The target is protein TusB from Endozoicomonadaceae bacterium Pac_P3-11-1: MNTLHIVNKPGSPLALCQRAILPDDGILFIEDGVYCIKENLDDMKNLTQEQSIYCLKTDCQARGIVTIHPHISVIDYDIFVTLSCQYDQVISWF

The starting binder is a nanobody (VHH): DVQLVESGGGLVQPGGSLRLSCAASESIAKILAMAWYRQGPGEQRELVAVILRNGLTGYADSVKGRFTISRDNAKNMVYLLMSNLRPEDTAVYYCNRPSRSPWGQGTQVTVSS

Structure prediction before any mutation:
């Protein structure tokens, strides 16, 4: 079973997600959650190369986020919808 | 360690077509998603197309309707058919699993008259 985790802001939502996330899970940052990828990598240190890490392009553009770690994929909405179909479940951490 | 070798790039005129190929060193049959990315000069790498194991596909807005991703599990290959190419499609193209390392060397596509 694999899960797509959606995080919409820094702080508790990210922290709770990190405790639940497993290898082969994915994580998608949306809305204010994209600030998690703008911060230093320490906020992301519990995430490994075994997880796919995404952020939504429109949310990044709206917030002026232009420098993104190479491991993170910036994706359009259509890509997000397609990728979500490969996961057994989707969990939102809002 | 999975090696990915991209090929099929080249110089093409606007409006032209190319088919890119991605050969994997290990079986891709059980890999849930494969993707094509591109990176233009001074730009960040962009995910342009994804294909799932079940054949479902998704595309970035900038290429939707012009690019087609496909996979052939028997040949261990992923393809990107690019049609109606534009100068802004000029980039190094990479294939990979979404948001994973390592990356191949990529294949250069140049769209210029």
């Amino acid at each position: 079973m694999n899960t797509l985790h959606i995080v919409n802001k820094p702080g508790s939502p990210l922290a709770l997600c990190q405790r639940a996330i497993l290898p082969d899970d994915g994580i998608l940052f949306i809305e204010d959650g994209v600030y998690c990828i703008k911060e230093n990598l320490d906020d992301m240190k519990n995430l490994t190369q075994e997880q796919s890490i995404y952020c939504l392009k429109t949310d990044c553009q709206a917030r002026g986020i232009v420098t993104i770690h190479p491991h993170i994929s910036v994706i359009d909405y259509d890509i997000f919808v397609t990728l979500s179909c490969q996961y057994d479940q989707v969990i939102s951490w809002f | 360690d999975v090696q990915l070798v991209e090929s099929g790039g080249g110089l093409v005129q606007p409006g032209g077509s190319l088919r890119l190929s991605c050969a994997a060193s290990e079986s891709i049959a059980k890999i849930l998603a494969m993707a094509w990315y591109r990176q233009g000069p001074g730009e960040q790498r962009e995910l342009v197309a994804v294909i799932l194991r079940n054949g479902l596909t998704g595309y970035a807005d900038s290429v939707k309707g012009r690019f087609t991703i496909s996979r052939d599990n028997a040949k261990n290959m992923v393809y990107l058919l690019m049609s109606n190419l534009r100068p802004e499609d000029t980039a190094v193209y990479y294939c990979n699993r979404p948001s994973r390392s390592p990356w191949g060397q990529g294949t250069q596509v140049t769209v210029s008259s």

Residues are numbered sequentially along each chain, not by an antibody scheme. The site on the target includes a helical face running from Asp78 to Gln86, the strand segments Ser52 to Tyr54 and Ser73 to Ile75, and nearby loops. The binder's CDR2 lies against the helix, its CDR3 meets the region around target Ser52, and its framework covers the Ser73 strand and forms salt bridges with target Lys57 and Asp78.

All structures and binding outcomes here come from computation, and none is measured. Each round makes one change to the template, the best design so far.

## Round 1: A33Q

What happens when Ala33 in the binder's CDR1 becomes glutamine?

Result: Predicted affinity increases, and A33Q enters the template. Alanine only grazes target Leu83 and Gln86. Glutamine rests against both and hydrogen-bonds to target Tyr54 and Gln86. Its reach and polar tip probably suit this partly polar patch, although binder Thr57 and Tyr59 lose backbone hydrogen bonds to the helix.

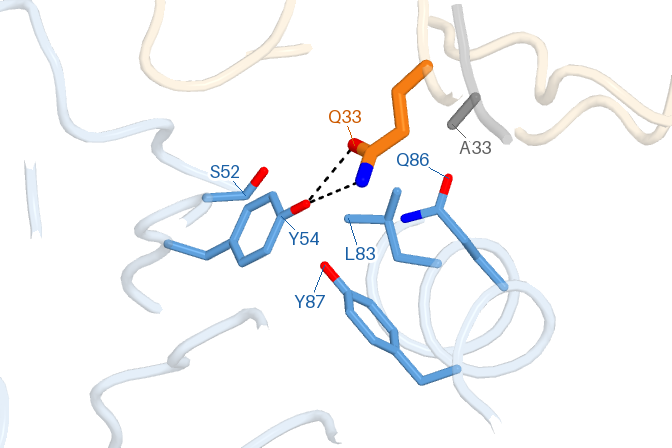
A33Q near target Tyr54, Leu83 and Gln86, with the old side chain gray, the new one orange and target residues blue. The close-ups each come from a single predicted structure, whose polar contacts are dashed; the text goes by what most predictions agree on, which may be fewer bonds.

## Round 2: L52S

How does serine compare with Leu52 in the binder's CDR2?

Result: The change is computed to be favorable and is kept. Both side chains touch target Gln86, while binder Leu32 and Gln33 gain contact with target Tyr87. A small hydroxyl may sit comfortably beside the Gln86 amide, but the contacts offer no clear cause.

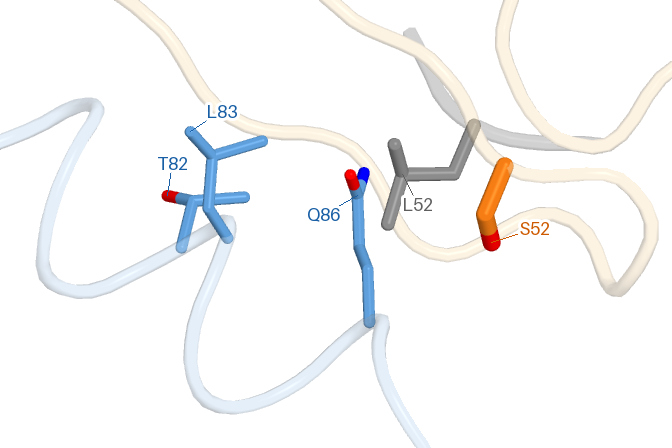
L52S beside target Thr82, Leu83 and Gln86.

## Round 3: P98D

What does aspartate do in place of Pro98 in the binder's CDR3?

Result: Predicted affinity is much lower, so proline stays. Its ring lies against target Tyr54, whereas aspartate hydrogen-bonds to target Ser52 instead. The salt bridge from binder Glu46 to target Lys57 also breaks. The new bonds apparently cannot replace proline's nonpolar contact and its restraint on the loop.

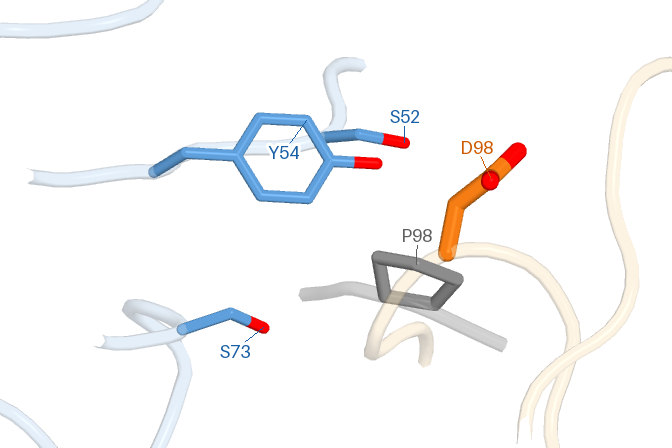
P98D with target Ser52, Tyr54 and Ser73.

## Round 4: S99T

Does a methyl group matter at the binder's Ser99, also in CDR3?

Result: Predicted binding is essentially unchanged, and the template keeps serine. Serine nestles against target Ser52 and His71 and hydrogen-bonds to the backbone of Ile53 and His71. Threonine gives up those bonds and leans on target Glu50 and Gln51, which suggests that the bonds are dispensable.

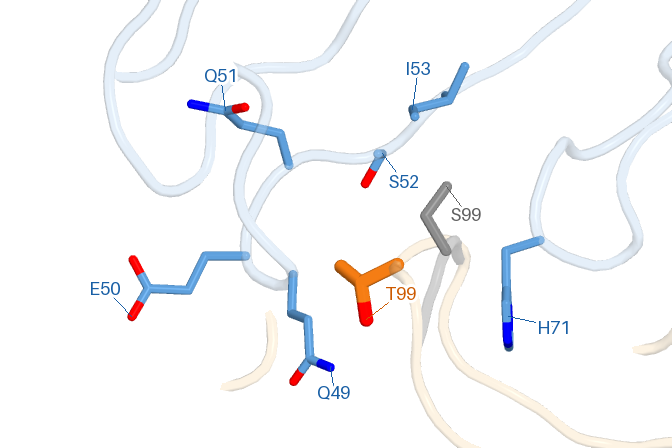
S99T among target Glu50, Gln51, Ser52, Ile53 and His71.

## Round 5: P98G

What follows from replacing binder Pro98 with glycine?

Result: Predicted binding is reduced, and the change is dropped. Glycine makes backbone hydrogen bonds to target Ser52 and Tyr54 but has no ring to lay against the tyrosine. Binder Tyr37 also loses its hydrogen bond to target Ser73. A more flexible CDR3 may add to the cost.

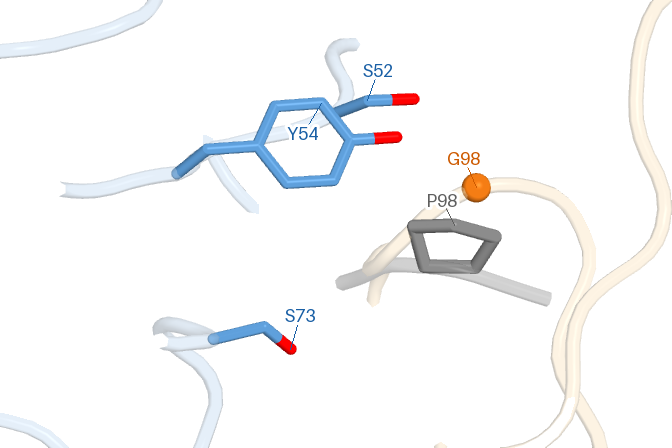
P98G near target Ser52, Tyr54 and Ser73.

## Round 6: R100N

How does neutral asparagine fare in place of the binder's CDR3 Arg100?

Result: Predicted affinity holds about level, and arginine remains. In the template, arginine hydrogen-bonds to the backbone of target Glu50 and Gln51. Asparagine touches target Gln49 and bonds to His71, while binder Ser99 loses its bonds to the target backbone. Positive charge seems unnecessary here.

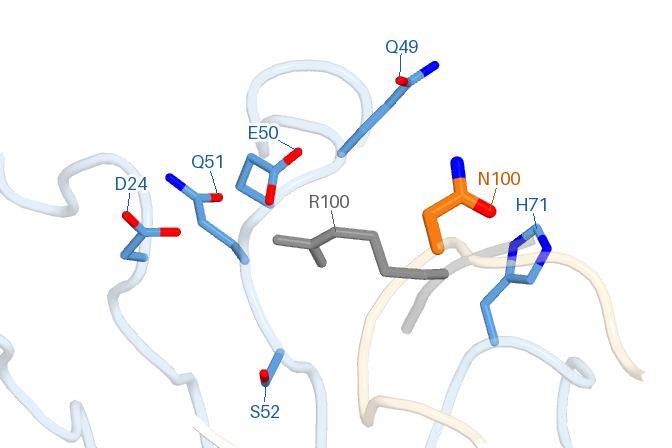
R100N with target Gln49, Glu50, Gln51 and His71.

## Round 7: R100K

And if binder Arg100 becomes lysine, which keeps the charge?

Result: The change is computed to be roughly neutral and is not adopted. Lysine trades arginine's contacts with target Glu50 and Gln51 for a hydrogen bond to the Gln49 backbone. This target loop appears to offer interchangeable partners.

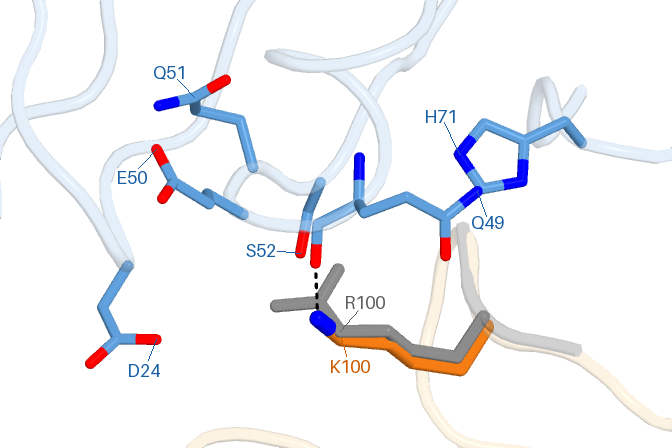
R100K beside target Gln49, Glu50 and Gln51.

## Round 8: S99F

What is the effect of phenylalanine at the binder's Ser99?

Result: S99F is predicted to diminish binding sharply and is discarded. The ring presses against target Gln51 and Ser52, and serine's bonds to Ile53 and His71 disappear. Threonine loses those bonds without penalty, so bulk in a polar spot is the likelier problem.

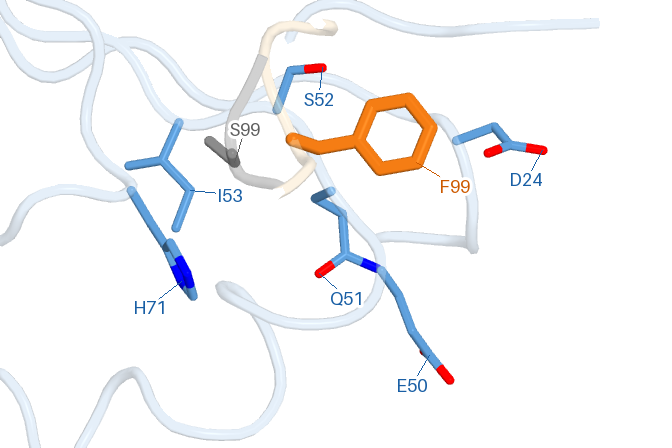
S99F with target Gln51, Ser52, Ile53 and His71.

## Round 9: S52F

How does the binder respond when its Ser52 becomes phenylalanine?

Result: Predicted binding is about the same, so serine stays. Phenylalanine extends the contact from target Gln86 to Thr82 and Leu83, but binder Gln33 loses its hydrogen bond to Gln86. Gains and losses may cancel. Since a large ring is tolerated, size alone cannot explain serine's advantage over leucine.

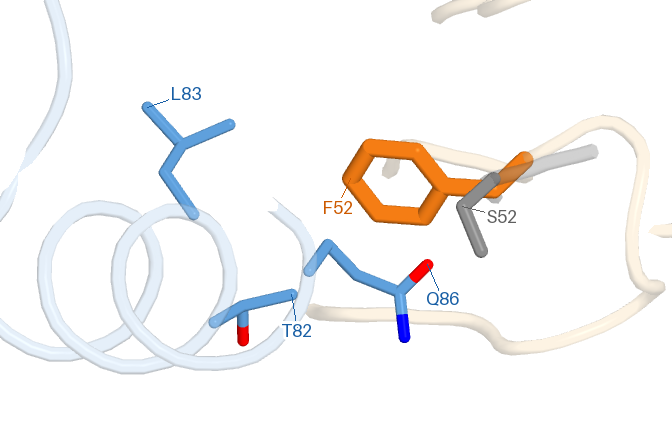
S52F against target Thr82, Leu83 and Gln86.

## Round 10: S99L

What does leucine do in place of binder Ser99?

Result: Predicted affinity decreases, leaving the template as it is. Like phenylalanine, leucine meets target Gln51 and Ser52 and forfeits serine's hydrogen bonds. Its penalty is milder, consistent with a cost that grows with nonpolar bulk.

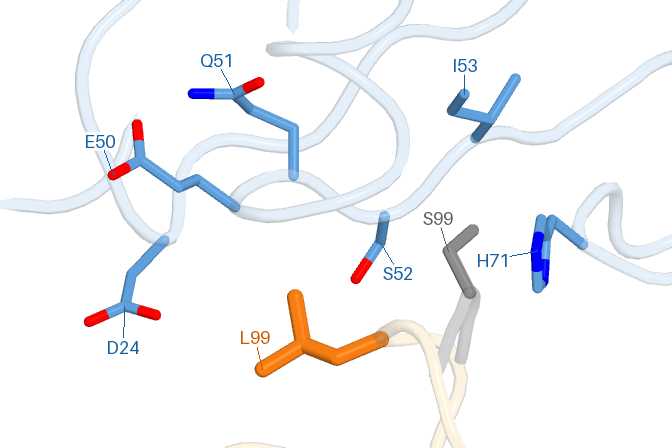
S99L near target Gln51, Ser52, Ile53 and His71.

## Round 11: R100Q

How does glutamine compare with binder Arg100?

Result: Predicted affinity scarcely moves, and arginine is retained. Glutamine leaves target Glu50 and Gln51, touches His71 and hydrogen-bonds to the backbone of target Leu47. Binder Ser99 again loses hydrogen bonds at no evident cost. Position 100 seems to accept a range of polar side chains.

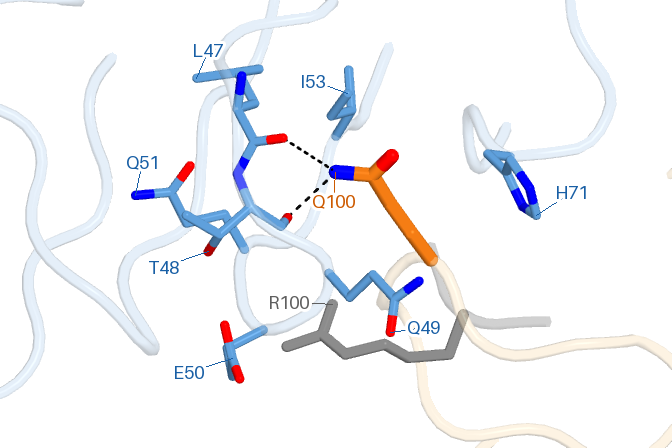
R100Q with target Leu47, Glu50, Gln51 and His71.

## Round 12: G58S

What happens when Gly58 in the binder's CDR2 becomes serine?

Result: The change is computed to be strongly unfavorable and is rejected. Glycine makes only glancing contact with target Ile79 and Thr82. Serine hydrogen-bonds to Thr82 and Gln86, but binder Val50 and Leu56 lose touch with Gln86, and the salt bridge to target Lys57 breaks. Even a small side chain may disturb how the binder sits on the helix.

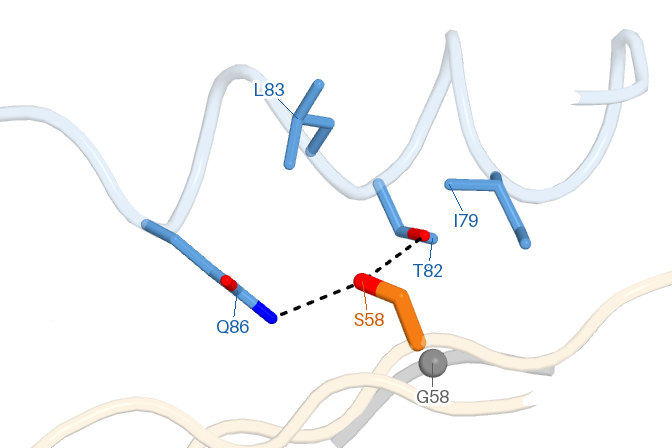
G58S beside target Ile79, Thr82 and Gln86.

## Round 13: V50Y

What comes of exchanging the binder's CDR2 Val50 for tyrosine?

Result: Predicted affinity is lower, so valine stays. Valine touches target Gln86, whereas tyrosine spreads over Ile79, Thr82 and Leu83 and hydrogen-bonds to Thr82, Leu83 and Gln86. Meanwhile, binder Gln33 loses its bond to target Tyr87, and binder Leu32 loses contact too. The ring may gain its contacts by displacing CDR1.

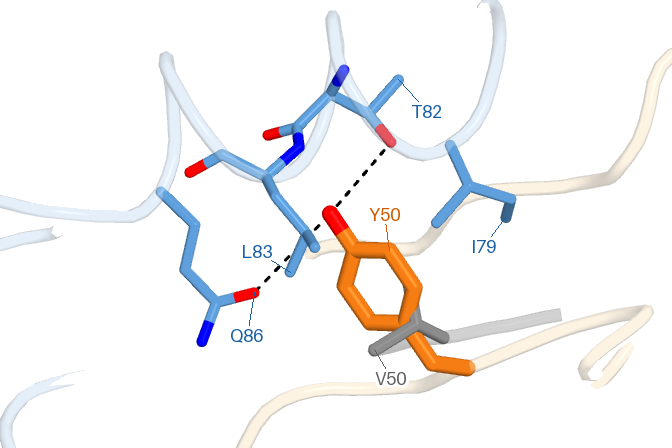
V50Y with target Ile79, Thr82, Leu83 and Gln86.

## Round 14: S99G

What if binder Ser99 has no side chain at all?

Result: Predicted binding is effectively unchanged, and serine remains. Glycine keeps the hydrogen bond from its own backbone to target His71 and sheds serine's other contacts. Together with threonine, leucine and phenylalanine, this suggests that small size matters more than the hydroxyl.

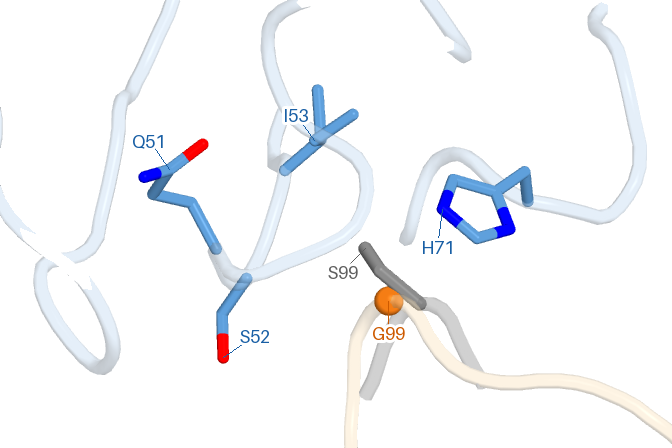
S99G near target Ser52, Ile53 and His71.

## Round 15: L32S

How does serine fare in place of Leu32 in the binder's CDR1?

Result: L32S is predicted to boost binding and joins the template. Leucine lies against target Asn2 and Tyr87, while serine just brushes Asn2. Binder Gln44 gains contact with target Ile68. Removing a greasy side chain from a polar edge may help, though the contacts alone do not account for the gain.

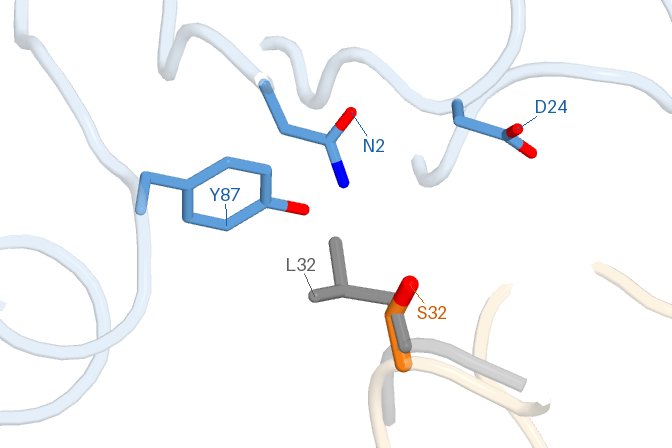
L32S with target Asn2, Asp24 and Tyr87.

## Round 16: P98Y

What does tyrosine do in place of binder Pro98?

Result: Predicted binding is greatly reduced, and proline is kept. The complex cannot be modelled with confidence, so no new contacts can be described. As with aspartate and glycine, losing proline's shape and its fit against target Tyr54 is a plausible cause.

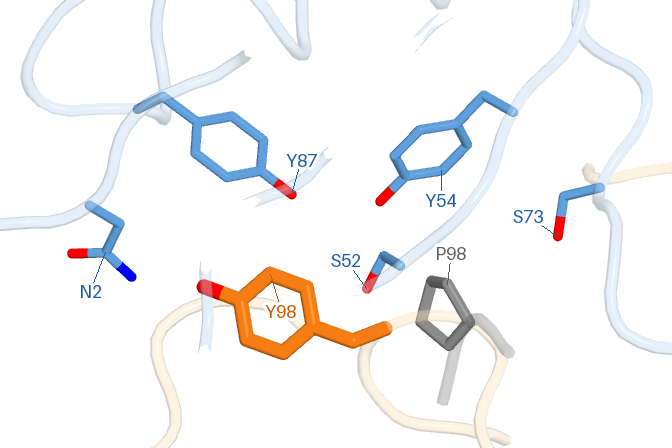
P98Y near target Ser52, Tyr54 and Ser73.

## The final design

The best design carries A33Q, L52S and L32S: DVQLVESGGGLVQPGGSLRLSCAASESIAKISQMAWYRQGPGEQRELVAVISRNGLTGYADSVKGRFTISRDNAKNMVYLLMSNLRPEDTAVYYCNRPSRSPWGQGTQVTVSS

Its predicted affinity is much higher than the starting nanobody's, and its interface is modelled with confidence. Binder Gln33 now rests against target Tyr87, without the hydrogen bonds seen in round 1.

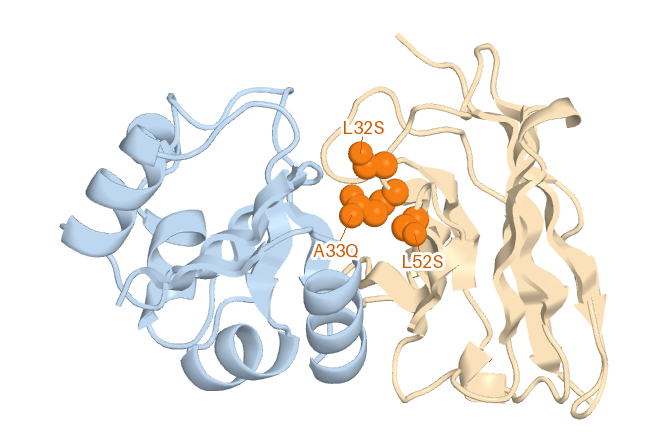
The whole final complex, with the target pale blue, the binder pale orange and side chains that differ from the start as orange spheres.

## What this target wants

The predictions favor a binder with proline at position 98, against target Tyr54, and glycine at 58, facing the helix. They prefer glutamine to alanine at 33, valine to tyrosine at 50, and serine to leucine at 32 and 52, although phenylalanine also serves at 52. Position 99 does best with a small residue, while 100 accepts arginine, lysine, asparagine or glutamine.

The framework carries much of the modelled interface, though no round varies it. Binder Tyr37 hydrogen-bonds to target Ser73, binder Leu47 covers target Ile75 and Ile79, and binder Glu46 and Lys64 form salt bridges with target Lys57 and Asp78, respectively.

The predictions argue against replacing binder Pro98, adding nonpolar bulk at 99, and enlarging 50 or 58. Extra hydrogen bonds are a poor guide on their own, since P98D, G58S and V50Y all make new ones and all lower predicted affinity.